The target is a THUMP domain-containing protein from Nitrososphaerota, or possibly one domain of it: MTGSGQQGSAISVKARAICGPTESEEKIRQAIVRALGLTREPSFTAHKLTGVFGEPITVLETELAGMDAEAALRRLEESLPSGYLEAGTESAGRVKTIHVRLNKQFALLGVIQPVSEDAIKIEIRIRKEY

We start from a 71-residue helical minibinder: MSEILKKLIKKSVVDGEKMEKQLEMFFKKVAEILSSNLSAEEKAKKIKEAIEYLKKKLSIKDLIILLKMLQ

The predicted pose of the binder on its target:
């Protein structure tokens, strides 16, 4: 058994956030990078959308695997209360999925802070151990 | 623009040029509502909805949070 909060091994960590019409895409990418504790910028996918009033909206998304996914999981486990993580957890077979929603502005400044709206949405998929 | 505001924008997720453009689009939308064939009551309702949507999209809440963190 290793470390407190161990729940199995991370398969993937997917993160996405909306870059609103008054926000910088570069800064939103940086917020995601800092939320995940990455030392290098990962590959991002950008989905260009149009809002209700014709305004441009971009959904920025990245997916981590391997050591990067494992490190991101450990960072979030250390930064967030276990009750929060358990409340955001669902299971399907041998895969457990943890949902985390973080404040974009706090993340840009290096601070992990849960939020309900306009979040960096993080999905952590974990293969359960027997 | 004050030195404090410039510093806040630099540390925030805000893009100053995008903010200005979004304000221009908002005023254009309001002008469209006002010149429409809608009743005065429906125009007021649509303008109120546009104002609430703008408040969400300007990231003003993030600037307020940042200001509190700097104090």
């Amino acid at each position: 058994m290793t470390g407190s909060g161990q729940q199995g091994s991370a398969i993937s960590v997917k993160a996405r956030a909306i870059c609103g019409p008054t926000e910088s895409e570069e800064k939103i990418r940086q917020a995601i990078v800092r939320a995940l504790g990455l030392t290098r910028e990962p590959s991002f996918t950008a989905h260009k959308l149009t809002g209700v009033f014709g305004e441009p909206i971009t959904v920025l998304e990245t997916e981590l695997a391997g050591m990067d996914a494992e490190a991101a999981l450990r960072r979030l486990e250390e930064s967030l209360p276990s009750g929060y993580l358990e409340a955001g957890t669902e299971s399907a077979g041998r895969v457990k999925t943890i949902h985390v929603r973080l404040n974009k502005q706090f993340a840009l400044l290096g601070v992990i802070q849960p939020v309900s709206e306009d979040a960096i949405k993080i999905e952590i998929r974990i293969r359960k151990e027997y | 623009m004050s030195e404090i505001l410039k510093k806040l924008i630099k540390k925030s997720v805000v893009d100053g040029e995008k903010m200005e453009k979004q304000l221009e689009m908002f005023f254009k939308k309001v002008a469209e509502i006002l010149s429409s064939n809608l009743s005065a009551e429906e125009k007021a309702k649509k303008i109120k909805e546009a104002i609430e949507y703008l408040k969400k999209k300007l990231s003003i809440k993030d600037l307020i949070i940042l200001l509190k963190m700097l104090q």

Every structure and outcome here is computed, so a prediction model, not an experiment, decides each comparison.

The binder's first loop runs along target residues Thr22 to Lys27, held by backbone hydrogen bonds. Its second and third helices cover the target's Pro21, Phe53 and Glu55, and its fourth reaches Gln105, Phe106 and Leu109. Each variant is built on, and compared with, the best design so far, which we call the template.

Binder Met19, in the second helix, rests against target Thr22. How does Met19His stack up against the template on predicted binding? Behind it. The model cannot place this variant with confidence. Perhaps a polar ring is a poor substitute for a flexible, hydrophobic chain here.

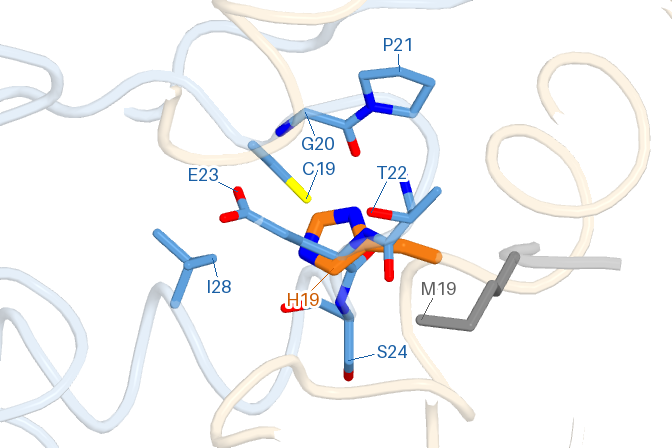
Met19His overlaid on the template's pose near target Pro21 and Thr22, with the old side chain gray, the new one orange and target residues blue. Each close-up shows one of several predicted models, with close polar atoms joined by dashes; the discussion ignores those that don't recur across predictions.

Val13, in the binder's loop, nestles among target Glu23, Ile28, Gln105 and Leu108. In what direction, if any, would Val13Asn move predicted binding? It stays about put. Asparagine gives up packing on Gln105 and Leu108 but hydrogen-bonds to the backbone of target Lys104, plausibly an even trade.

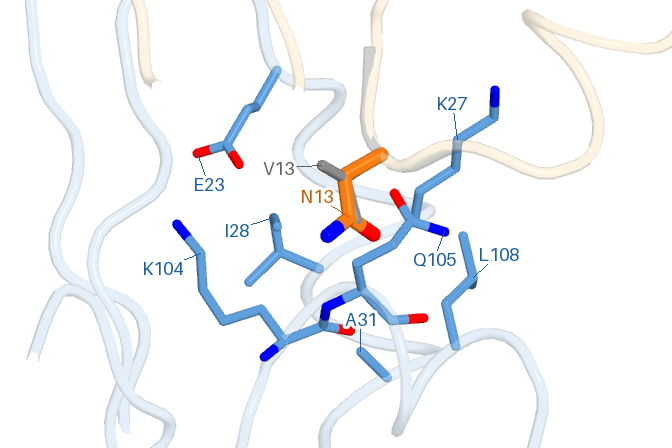
Val13Asn among target Glu23, Ile28, Lys104, Gln105 and Leu108.

Next door, binder Val14 makes a backbone hydrogen bond to target Lys27. Is Val14Glu a predicted improvement? No, it's a step backward, and no reliable pose emerges. A negative charge near a lysine sounds attractive, but it may disturb the loop or be repelled by target Glu23.

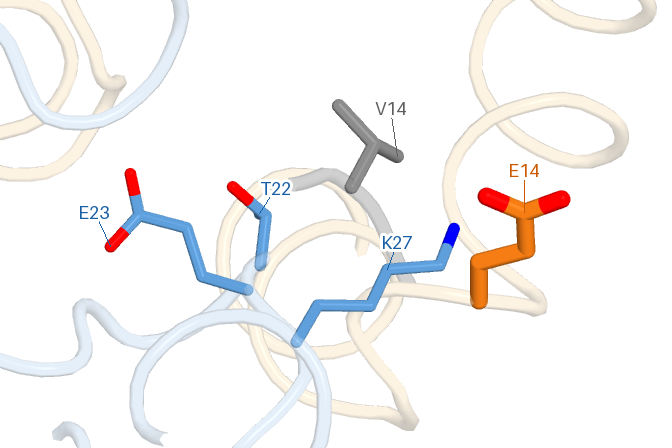
Val14Glu overlaid on the template's pose beside target Thr22, Glu23 and Lys27.

Now take Val13Asn/Gln22Ile/Asp62His. Besides Val13, this replaces binder Gln22, which lies on target Pro21, Thr22 and Glu55, and binder Asp62, which touches Gln105 near the like charges of Glu23 and Asp118. Is it worth pursuing? No, it is predicted to bind worse, with an uncertain placement. Val13Asn alone is neutral, so suspicion falls on the other mutations or the combination.

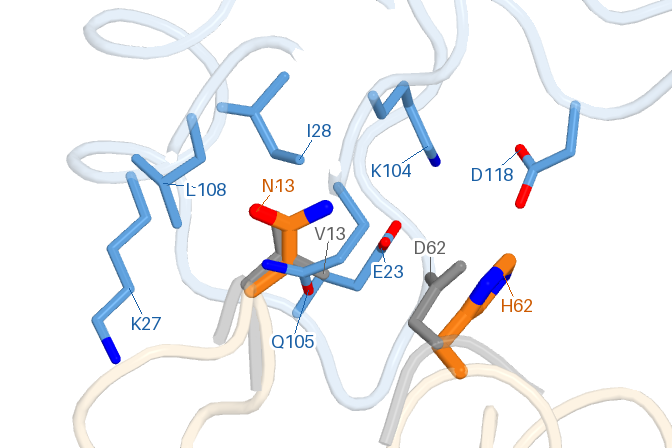
Val13Asn and Asp62His with target Glu23, Lys104, Gln105 and Asp118.

Lys18Leu/Gln22Trp/Lys29Gln reworks the binder's second helix, where Lys18 touches target Pro21 and Thr22 and bonds to the Glu23 backbone, and Lys29 leans on target Phe53. What is the expected affinity change? None to speak of. Tryptophan keeps glutamine's partners, leucine retains only Thr22, and Gln29 has no lasting contact. Gains and losses may cancel, but we cannot separate them.

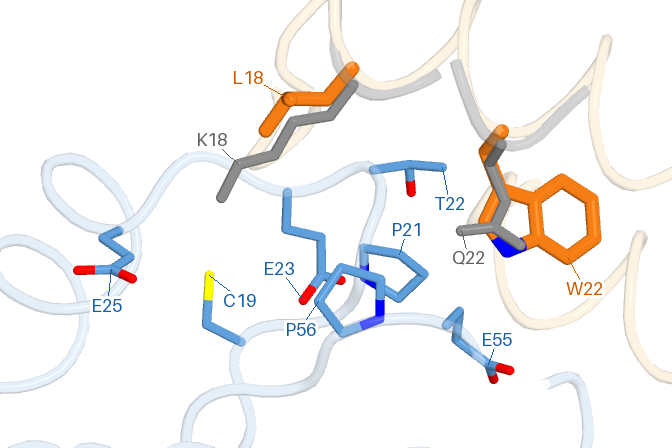
Lys18Leu and Gln22Trp over target Pro21, Thr22, Glu23 and Glu55.

Binder Asp15 pairs its backbone with target Thr22 and touches Glu23 and Ser24, Met19 also meets Thr22, and Ala50 sits against target Phe53. Where does Asp15Glu/Met19Lys/Ala50Ile stand on predicted binding? Behind the template, without a trustworthy pose. All three side chains become longer or charged, and any of them could be responsible.

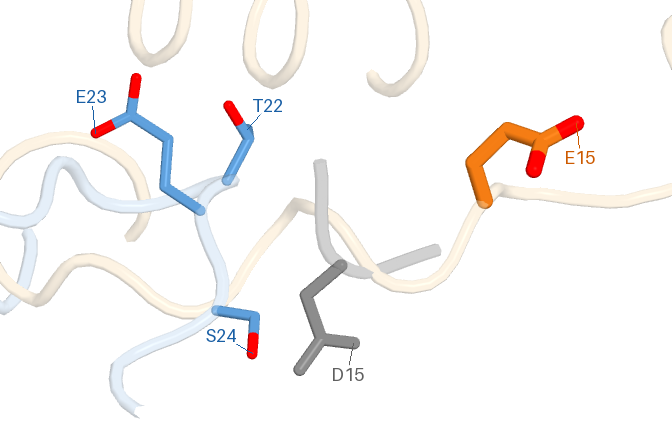
Asp15Glu overlaid on the template's pose beside target Thr22, Glu23 and Ser24.

Return to binder Met19 and its contact with target Thr22. Which way would Met19Leu move predicted binding? Upward, and it becomes the template. Leucine only grazes Thr22, while binder Lys57 loses its bond to Thr22 and the fourth helix leaves target Phe106. The contacts don't explain the gain, though a hydrophobic, helix-favoring residue may steady the binder itself.

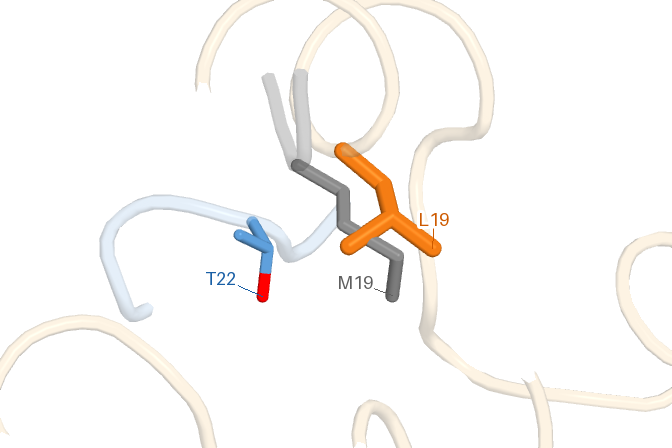
Met19Leu next to target Thr22.

Lys28, in the binder's second helix, makes no consistent contact with the target. Is Lys28Ser a predicted improvement? No, it's on par. Serine doesn't reach the target either, which probably explains the indifference.

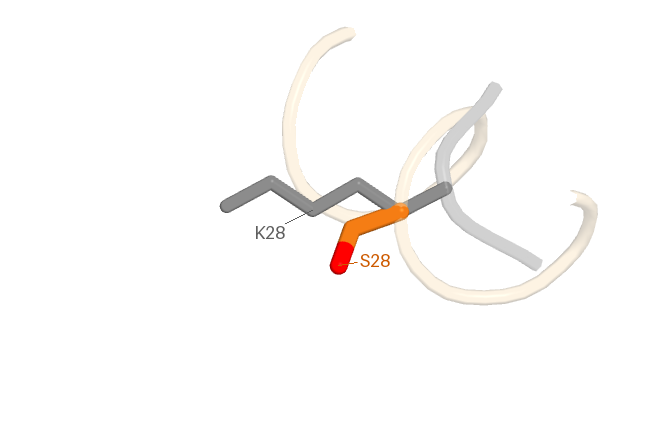
Lys28Ser, with no target residue close enough to show.

Val13Arg/Val14Trp/Tyr53Ile replaces both loop valines, near target Ile28 and Lys27, and binder Tyr53, which now just brushes target Phe53. Is this one worth pursuing? No, it is expected to bind worse. Arginine forms salt bridges with target Glu23 and Asp118, but loses Leu108 and approaches the positive Lys104. Tryptophan keeps the backbone bond, and isoleucine packs on Phe53. We cannot single out a culprit, but new salt bridges evidently guarantee nothing.

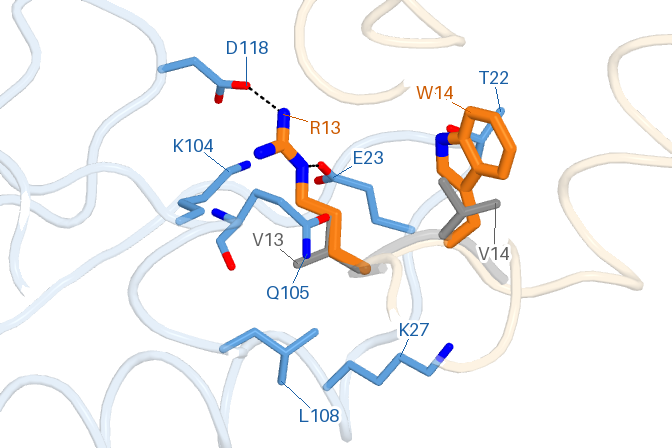
Val13Arg and Val14Trp near target Glu23, Lys27, Lys104 and Asp118.

Binder Lys18 still touches target Thr22 and bonds to the backbone of Glu23. What affinity change do we expect from Lys18His? A decrease. The model settles on no dependable pose, so perhaps this template leans on lysine's reach or charge to hold its place.

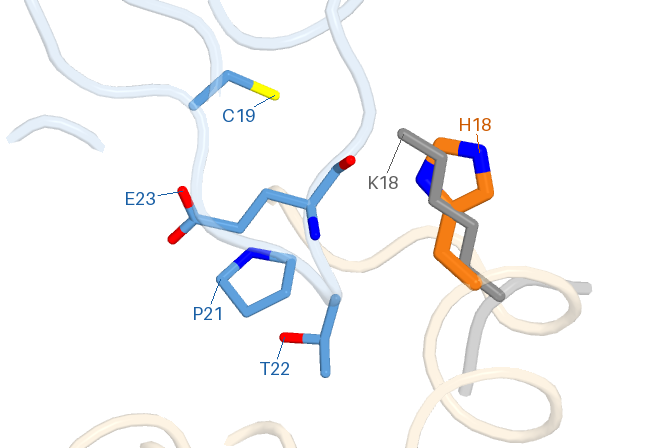
Lys18His near target Pro21, Thr22 and Glu23.

In this template, binder Gln22 makes only glancing contact with target Thr22. How does Gln22Phe compare on predicted binding? Far ahead, and we carry it forward. The ring packs against target Pro21, Thr22, Phe53 and Glu55, apparently bridging two loops with a broad nonpolar face. Binder Lys11, Lys18 and Met25 also gain contacts, though Val14 loses its bond to target Lys27.

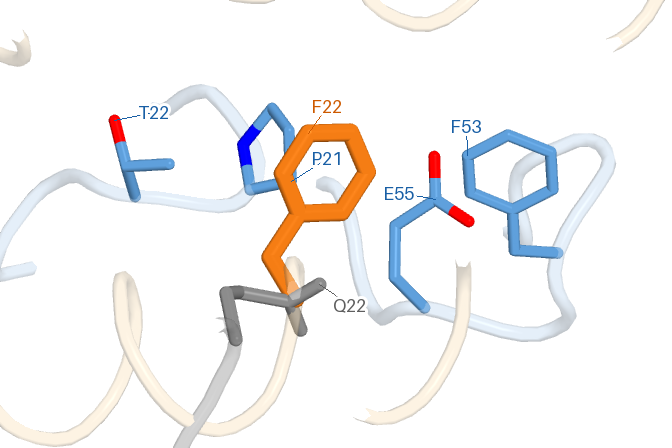
Gln22Phe amid target Pro21, Thr22, Phe53 and Glu55.

Lys61, in the binder's fourth helix, lies against target Gln105. Where would Lys61His take predicted binding? Upward, giving a new template. Histidine keeps that contact, Val14 regains its bond to target Lys27, and binder Lys11 leaves target Leu109. A ring may sit better on the glutamine than a flexible chain does.

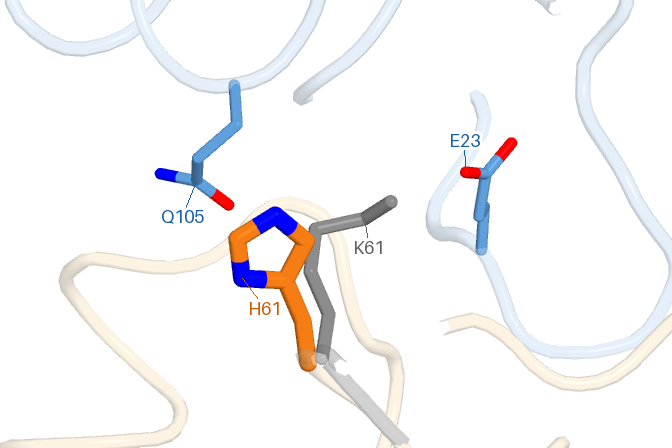
Lys61His beside target Gln105 and Glu23.

Consider Lys18His again, now that binder Lys18 packs on target Pro21, Thr22 and Glu23. Is it a predicted improvement here? No, it's on par. Histidine keeps Thr22 and the bond to the Glu23 backbone. The mutation that hurt earlier is tolerated, possibly because Phe22 and His61 now help secure the pose.

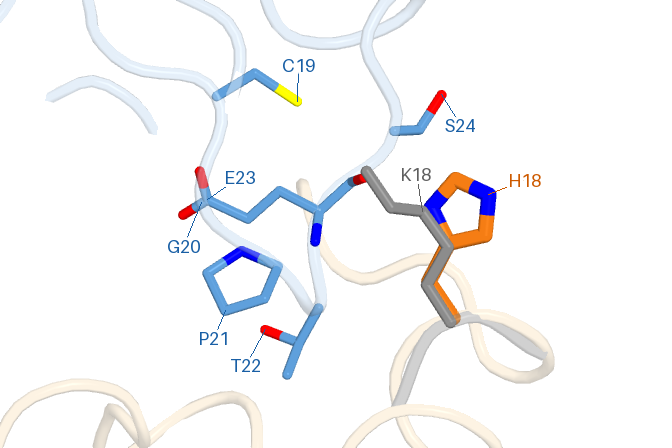
Lys18His with target Pro21, Thr22, Glu23 and Ser24.

Ile60, at the start of the binder's fourth helix, has no stable target contact. Is Ile60Pro worth pursuing? Not for binding, which is predicted to be essentially unchanged. Proline also stays off the target, and a helix's first turn often accommodates it.

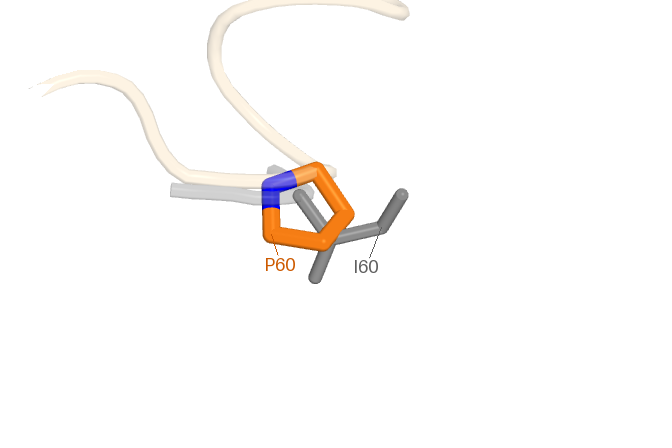
Ile60Pro, with no target residue near enough to draw.

Leu54, in the binder's third helix, skims target Phe53. What is the expected affinity change for Leu54Phe? Next to none. The new ring does pack on Phe53, but binder Val13 loses its packing on target Gln105, which may offset any benefit.

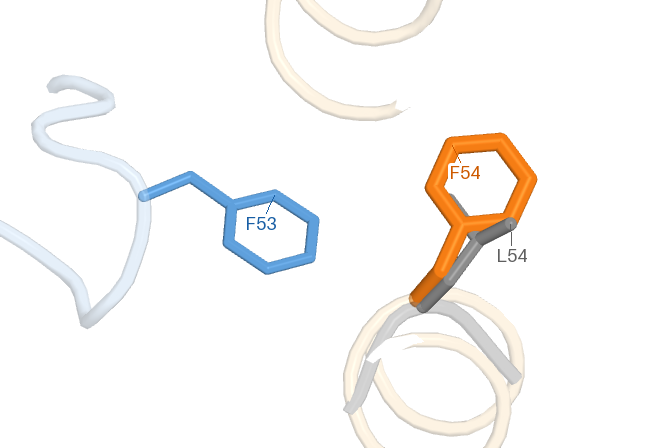
Leu54Phe beside target Phe53.

Val13Leu/His61Tyr/Ile64Lys changes the binder's valine near target Ile28 and Leu108, its histidine on target Gln105, and an isoleucine with no steady contact. How does it stack up on predicted binding? Ahead, so all three are kept. Leucine holds valine's contacts and adds target Lys27 and Lys104, tyrosine stays on Gln105, and Lys64 stays off the target. Fuller packing at position 13 is a plausible reason, but no variant isolates it.

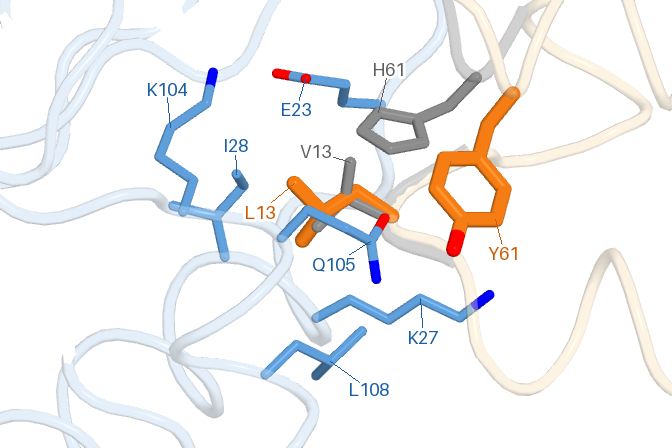
Val13Leu and His61Tyr with target Lys27, Ile28, Lys104, Gln105 and Leu108.

Binder Ala50 sits against target Phe53. In what direction would Ala50Val move predicted binding? Downward. Valine still touches Phe53, but binder Phe22 no longer does. The branched side chain probably crowds that aromatic pairing, consistent with the poor showing of the variant containing Ala50Ile.

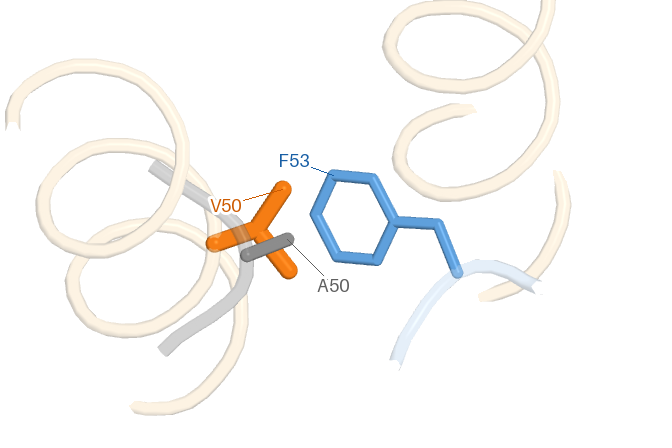
Ala50Val against target Phe53.

The best design therefore carries Val13Leu/Met19Leu/Gln22Phe/Lys61Tyr/Ile64Lys, and is predicted to bind far better than the start, with a confidently modelled interface: MSEILKKLIKKSLVDGEKLEKFLEMFFKKVAEILSSNLSAEEKAKKIKEAIEYLKKKLSIYDLKILLKMLQ

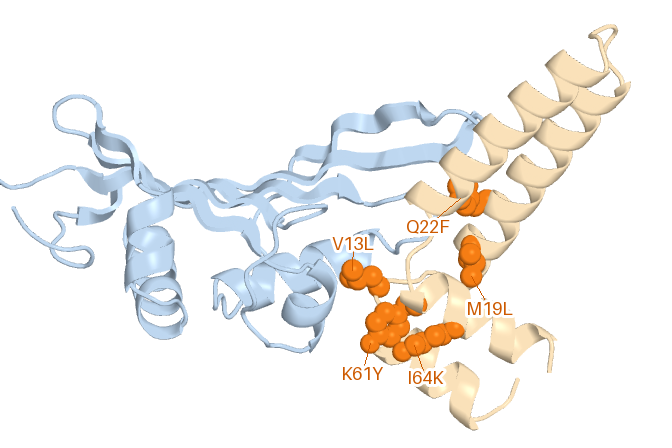
The final complex, with the target pale blue, the binder pale orange and the side chains that differ from the start as orange spheres.

So what does this target want? The predictions favor a binder loop whose backbone bonds to target Thr22, Ser24, Lys27 and Gln105, with an uncharged residue at position 13, leucine in the best design, beside target Ile28 and Leu108. Above all, they favor phenylalanine at binder position 22, spanning target Pro21, Thr22, Phe53 and Glu55. They also favor leucine at 19, a ring at 61 against target Gln105, and a small alanine at 50 that leaves room for target Phe53. Lysine is the safer choice at 18, while 28 and 60 tolerate the changes tried. They argue against glutamate at 14, histidine at 19 and extra bulk at 50, and give no reason to trade snug packing for salt bridges.